Researcher: The target is a ferritin/DPS domain-containing protein from Rhodospirillaceae.

Target sequence: MSKRSNQDVATALGVLLADSYILALKTQNYHWNVVGSDFVQLHQLFGDQYEALSGAVDEVAERIRALGFPAPASFGEFTDRASVKSTAGHPPARDMITALRDDHLTVAKSAYAVIKAAESASDDSSADLATGRVTEHEKAAWMLTALLG

Starting antibody Fv: VH: EVQLQESGPSLVKPSQTLSLTCSVTGDSVKSRDWSWIRKFPGNKLEYMGYIDKSGSASYHPSLKSRISITRDTSKNQYYLQLNSVTTEDTATYYCARHDGRYWGQGTSVTVSS VL: DIVLTQSPATLSVTPGDSVSLSCRASQSVLRRLHWYQQKSHESPRLLIKYADIRVSGIPSRFSGSGSGTDFTLSINSVETEDFGMYFCQQIFGKPSTFGGGTKLEIK

Backbone model:
Amino acid sequence: MSKRSNQDVATALGVLLADSYILALKTQNYHWNVVGSDFVQLHQLFGDQYEALSGAVDEVAERIRALGFPAPASFGEFTDRASVKSTAGHPPARDMITALRDDHLTVAKSAYAVIKAAESASDDSSADLATGRVTEHEKAAWMLTALLG
Amino acid sequence: EVQLQESGPSLVKPSQTLSLTCSVTGDSVKSRDWSWIRKFPGNKLEYMGYIDKSGSASYHPSLKSRISITRDTSKNQYYLQLNSVTTEDTATYYCARHDGRYWGQGTSVTVSS
Amino acid sequence: DIVLTQSPATLSVTPGDSVSLSCRASQSVLRRLHWYQQKSHESPRLLIKYADIRVSGIPSRFSGSGSGTDFTLSINSVETEDFGMYFCQQIFGKPSTFGGGTKLEIK
């Protein structure tokens, strides 16, 4: 496995890390600020999704470190690398659900990019980690879609 | 390099229990998810179930009442137990890593009187 | 169960031909579809995972495409070693299921 191939994997993981961190904060914002008739279930779901994303951030960052590269770890670096849009505000609950669903699908694409880079590098461990992230993000998107009826 | 090898009987009588072992080298049974798949005469593949990193198993619904998948992380092995077999369980049985990357050679099992 | 229908059942070709094998799912499986090759007396060999990601060590003449319900495995310039069975597998629904296979044989 070449140093260039490991660098390509670490770069893809950096995008996934940035997306995961921004989505975690966005999910936490909606966990705090959601209102409406579905408050109890949405508050719980967003809280659970935030907790899962927080754990994922640590796992992805540590994989970058295990490959021998520094993990990006500032809001500027995350904003520059992420595909997930960092937005302010407290939209209606239905718009929160739609935004998080779309964001989970965006992060799943970033995880697929890690899998592709990892296959090219014969990096079985990074491919395995990113496969787990795809599974969790697609599950989260499905649950959010179900709320939209 | 990761290698999987099935072992167990090639002939089992109806109503008995089929027990197979998958021995894994070059990878850790504890750190991955592991599957059992079978191929029937006529080239039909059936996904039987898997055991995950936590030791929890997930099974094909049609087999759930009679299948058990377990592991022994100290021996780096995992196991298939299929109870109350019939001739319809005649197949080649494969162990495989859950991601589909590594498969055993397969072991042919015939269920016959 | 999610049914995967592979077509054609048999595909007879001359080495050097380019071919496409179809796998259609009874409901969307997103991109959670794998392709395997199985030659006589061998174990299945994973070729493509997640619809279009070629596995390390698989020749570049193999490629996958599609999402949702319609998936294609393409082999550009078939070689004699490529003859055998090809299976798709979906890993979206529970239980995971396989297609019935396409036999690629020499004309």

Modeller: All structures and binding effects here are computed, and confirming them would take experiments.

Researcher: Numbering each chain sequentially, what does light-chain R32Y in CDR-L1 do?

Modeller: It is predicted to weaken binding greatly. The arginine forms a salt bridge with target E138, whereas the tyrosine variant has no reliable placement on the target. The bulky ring may fit poorly here, though its effect cannot be separated from the loss of charge. The starting design remains the running best.

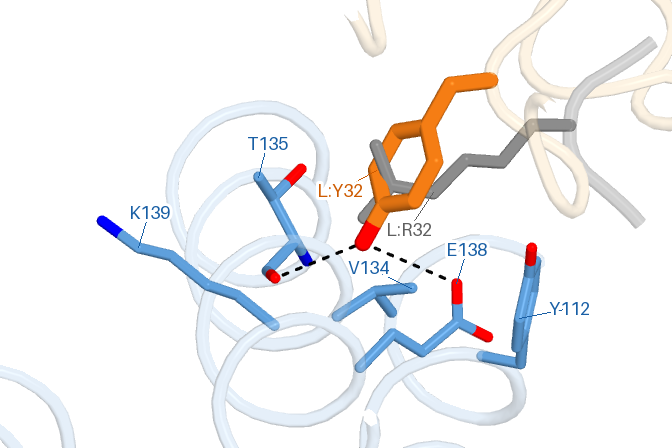
Light-chain R32Y, with the old side chain gray, the new one orange and target residues including Y112, T135 and E138 blue. Each close-up shows one of several predicted models, with close polar atoms joined by dashes; the text counts only contacts that most of the models share.

Researcher: What about heavy-chain S58T in CDR-H2?

Modeller: Predicted binding is essentially unchanged. Neither serine nor threonine keeps a contact with the target, so the extra methyl group apparently has nothing to engage. The mutation is not kept.

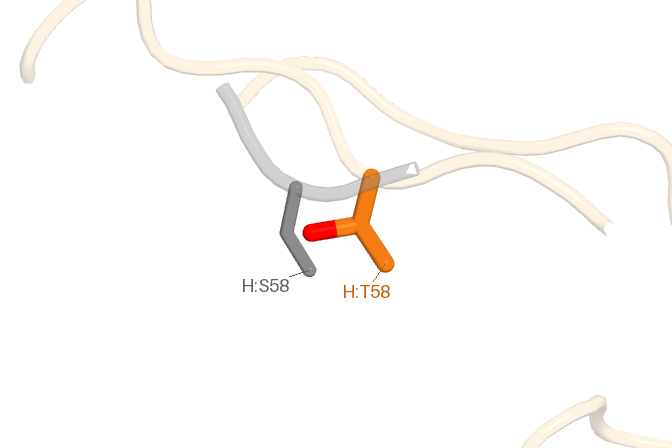
Heavy-chain S58T, with no target residue near enough to draw.

Researcher: Suppose heavy-chain R32K and K53R come together with light-chain K49R.

Modeller: That candidate is expected to be a weaker binder and is dropped. In CDR-H1, heavy-chain R32 loses its salt bridge to target D124 on becoming lysine. Heavy-chain R53 in CDR-H2 keeps the bridge to target D128, while light-chain R49, a framework residue, still bridges to target E119 but no longer packs against it.

Elsewhere, heavy-chain R101 gains a bridge to target D124, and heavy-chain D99 no longer sits close to that like charge. All three mutations preserve charge, so side-chain shape and reach probably matter, but none can be blamed individually.

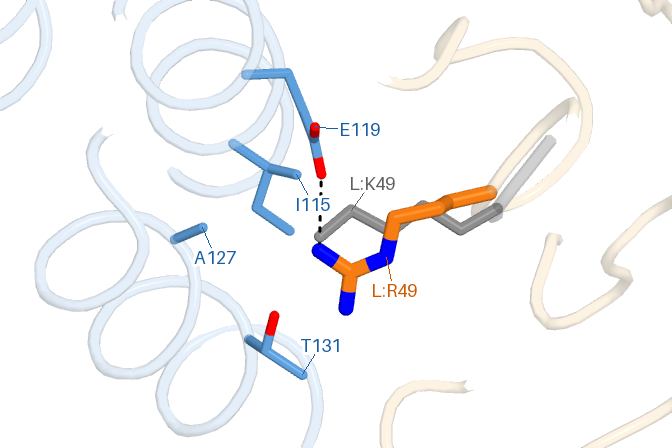
Light-chain K49R with target I115, E119, A127 and T131.

Researcher: How does light-chain Y50R in CDR-L2 fare?

Modeller: It is predicted to impair binding severely, so tyrosine stays. The ring lies against target Y112, I115 and T131, and with arginine the complex cannot be modelled with confidence. A flexible, charged side chain is probably a poor substitute for a flat ring on this largely nonpolar helical patch.

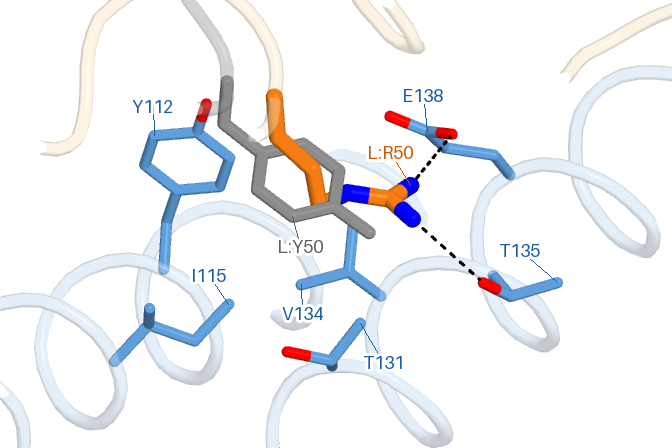
Light-chain Y50R with target residues including Y112, I115 and T131.

Researcher: And heavy-chain K30T with light-chain I91S and F92Y?

Modeller: This candidate is expected to bind about as well as the running best. Heavy-chain position 30 in CDR-H1 and light-chain positions 91 and 92 in CDR-L3 make no persistent target contact before or after, which may explain their tolerance. The set is not adopted.

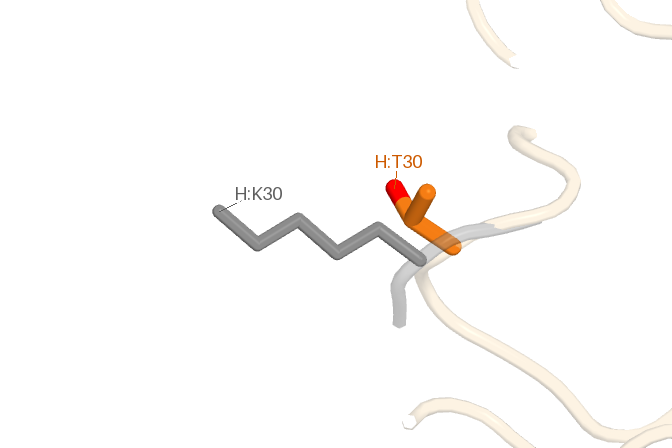
Heavy-chain K30T, with no target residue within drawing range.

Researcher: What happens with heavy-chain R101N in CDR-H3?

Modeller: A much weaker binder is expected, and arginine is retained. It forms a salt bridge with target E119, while the asparagine variant has no dependable bound arrangement. Being shorter and neutral, asparagine presumably cannot replace that pairing with an acidic side chain.

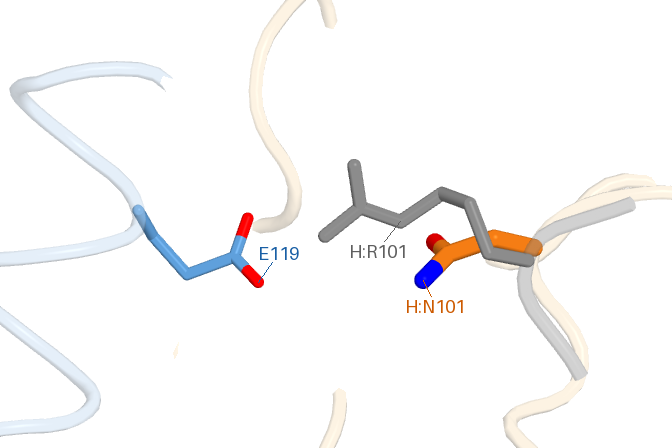
Heavy-chain R101N with target E119.

Researcher: What does light-chain K49E do?

Modeller: The mutation is predicted to weaken binding sharply and is discarded. Lysine both packs against target E119 and pairs with its charge. The glutamate variant's placement is uncertain, but reversing the charge would plausibly turn attraction into repulsion. Even a framework position can be part of the binding surface.

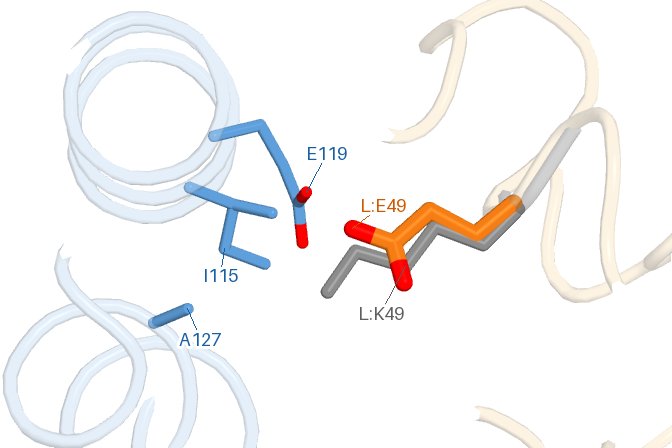
Light-chain K49E laid onto the earlier design's pose, with target I115, E119 and A127.

Researcher: How about heavy-chain D99G in CDR-H3?

Modeller: It is predicted to impair binding greatly, so aspartate stays. That aspartate lies near target D124, another negative charge, yet removing it leaves no convincing bound structure. The contacts do not explain this. Glycine might loosen the loop that presents heavy-chain R97 and R101 to target D124 and E119.

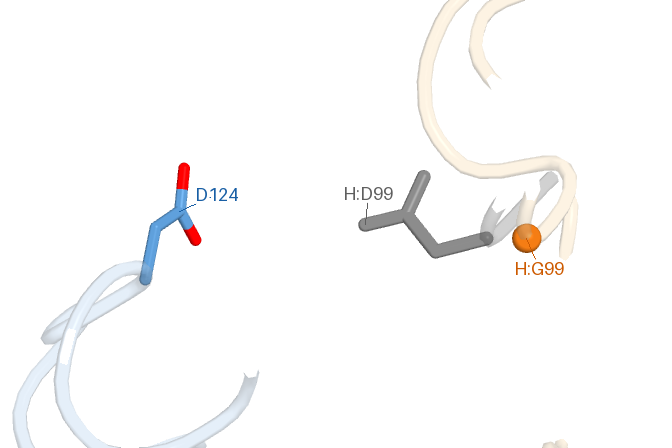
Heavy-chain D99G with target D124.

Researcher: What comes of light-chain R32G, S56R and F92Y together?

Modeller: They are predicted to strengthen binding, and this candidate becomes the running best. In CDR-L2, light-chain S56 makes a backbone hydrogen bond to target E119 and a hydrogen bond to target S122, a loop residue. Arginine keeps both, packs against both residues and adds salt bridges to target E119 and D124.

Light-chain G32 gives up the bridge to target E138, which light-chain Y92 now just grazes, and heavy-chain R32 loses its bridge to target D124. The new arginine's reach into the acidic patch is a plausible source of the gain, although no mutation is isolated. The E138 bridge is dispensable in this combination, suggesting that the earlier light-chain R32Y may have suffered from its bulk.

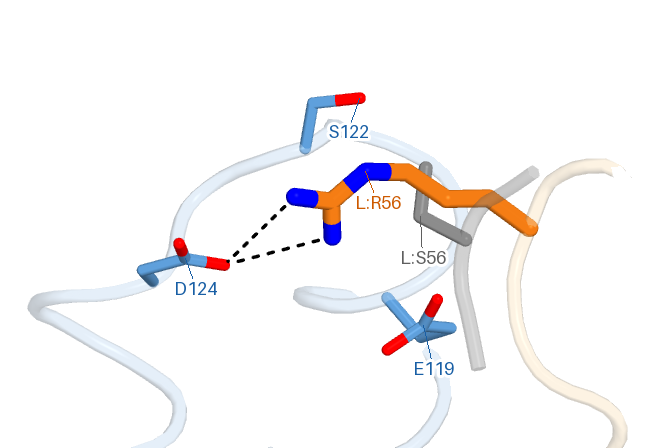
Light-chain S56R with target E119, S122 and D124.

Researcher: From there, what about heavy-chain R32K and R101Y with light-chain R56D?

Modeller: This is expected to be a far weaker binder and is set aside. In the running best, heavy-chain R32 only brushes target D124, S125 and D128, but heavy-chain R101 bridges to target E119, and light-chain R56 to both E119 and D124. The variant yields no trustworthy contacts. Removing two bridging arginines and adding an acid probably spoils the charge match, though each mutation's share is unknown.

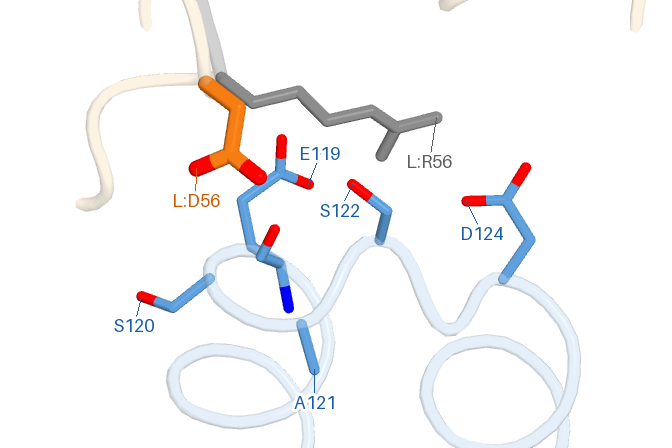
Light-chain R56D laid onto the earlier design's pose, with target residues including E119, S122 and D124.

Researcher: What is the effect of light-chain I53Y in CDR-L2?

Modeller: It is predicted to weaken binding drastically, so isoleucine remains. That side chain nestles against target I115, K116 and E119, whereas with tyrosine it is unclear how the antibody would sit. The larger ring may not fit so close to the helix.

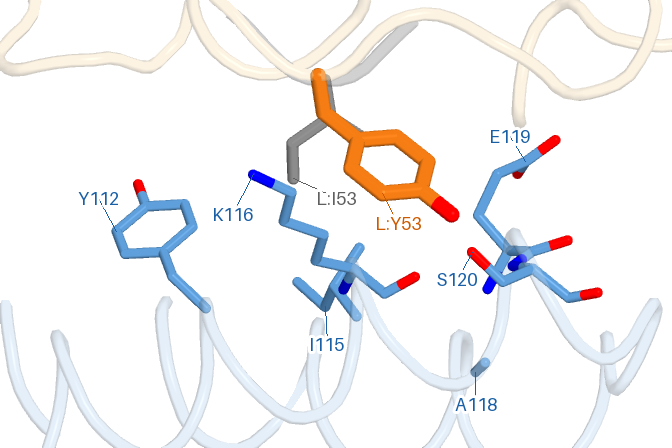
Light-chain I53Y laid onto the earlier design's pose, with target residues including I115, K116 and E119.

Researcher: And light-chain Y50F?

Modeller: This mutation is predicted to improve binding and joins the running best. Just before the change, tyrosine packs against target Y112 and I115. Phenylalanine keeps those contacts and recovers the one with target T131 seen in the starting design. Losing the hydroxyl may let the ring settle better on the patch. Together with the arginine result, this suggests a preference for a nonpolar aromatic side chain.

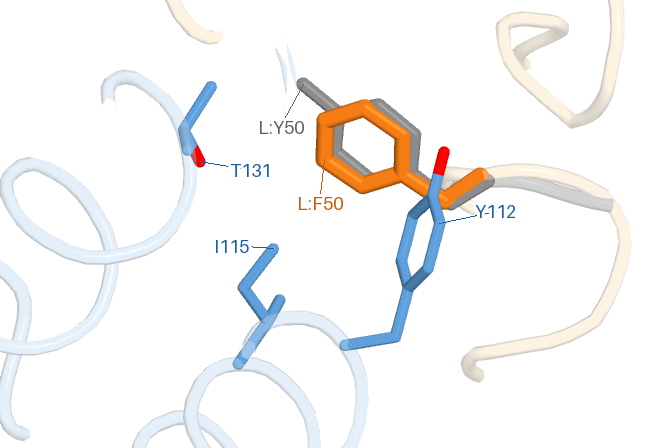
Light-chain Y50F with target Y112, I115 and T131.

Researcher: What does heavy-chain S58T do in this background?

Modeller: It leaves predicted binding about the same. Once again neither side chain holds a contact with the target, and serine stays.

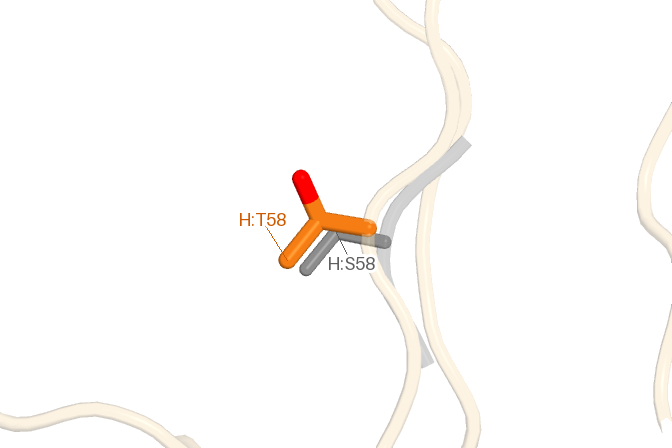
Heavy-chain S58T, with no target residue close enough to show.

Researcher: How do light-chain G32R, F50Y and R56S fare together?

Modeller: They are predicted to impair binding heavily and are not kept. Light-chain R32 hydrogen-bonds to target T135, where glycine has no lasting contact, but light-chain Y50 loses target T131. Light-chain S56 retains packing and the backbone hydrogen bond with target E119, while losing both salt bridges and the contacts with target S122. Heavy-chain R101 also loses a bridge to target D124.

This candidate differs from the start only by light-chain F92Y, so that mutation alone seems unlikely to account for the gains.

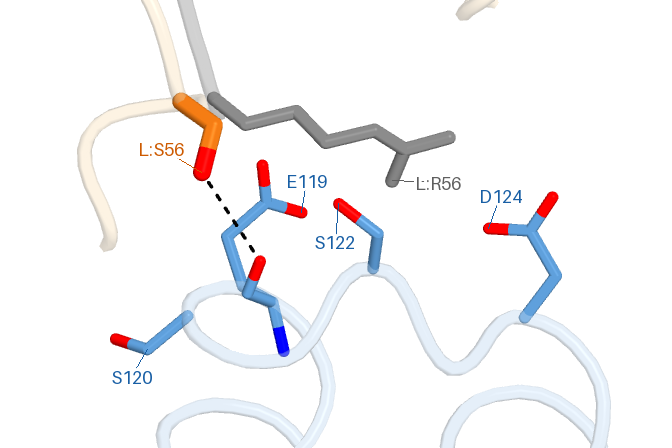
Light-chain R56S with target E119, S120, S122 and D124.

Researcher: What about light-chain I91S by itself?

Modeller: No appreciable change in binding is predicted. This CDR-L3 position has no stable target contact as either isoleucine or serine, consistent with the earlier combination containing it. The running best keeps isoleucine.

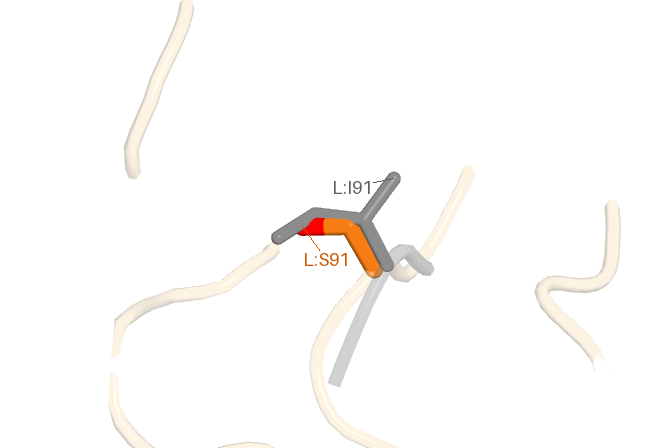
Light-chain I91S, with no target residue near enough to appear.

Researcher: Which design is best overall?

Modeller: The one carrying light-chain R32G, Y50F, S56R and F92Y, with the heavy chain unchanged. It is expected to be a much stronger binder than the start, and its interface is modelled with confidence.

Its sequence: VH: EVQLQESGPSLVKPSQTLSLTCSVTGDSVKSRDWSWIRKFPGNKLEYMGYIDKSGSASYHPSLKSRISITRDTSKNQYYLQLNSVTTEDTATYYCARHDGRYWGQGTSVTVSS VL: DIVLTQSPATLSVTPGDSVSLSCRASQSVLRGLHWYQQKSHESPRLLIKFADIRVRGIPSRFSGSGSGTDFTLSINSVETEDFGMYFCQQIYGKPSTFGGGTKLEIK

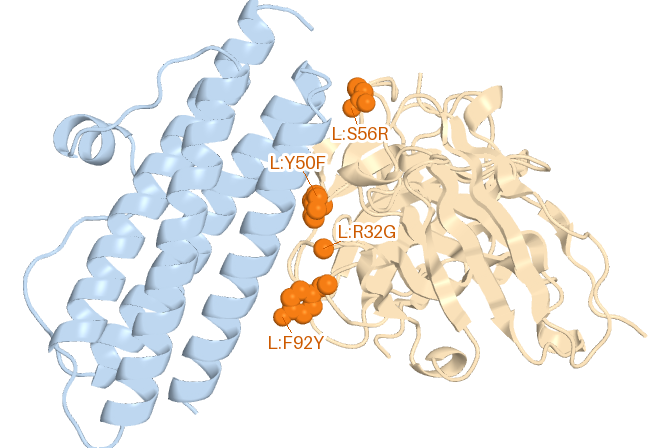
The whole final complex, with the target pale blue, the binder pale orange and side chains that differ from the start as orange spheres.

Researcher: What does this target want from a binder?

Modeller: The predictions favor long, positive side chains facing its acidic patch. Light-chain K49 pairs with target E119, heavy-chain R97 with target D124, and heavy-chain K53 with target D128, while light-chain R56 and heavy-chain R101 each reach both E119 and D124.

Beside those charges, they favor close nonpolar packing: phenylalanine at light-chain 50 against target Y112, I115 and T131, and isoleucine at light-chain 53 against target I115, K116 and E119. Light-chain L30 and R31 add packing on target E138 and Y112 respectively, though alternatives there are untested.

They argue against acids facing target E119, asparagine at heavy-chain 101, arginine at light-chain 50 and tyrosine at light-chain 32 or 53. They also caution against treating lysine and arginine as interchangeable, or replacing heavy-chain D99 with glycine merely because it sits near a like charge.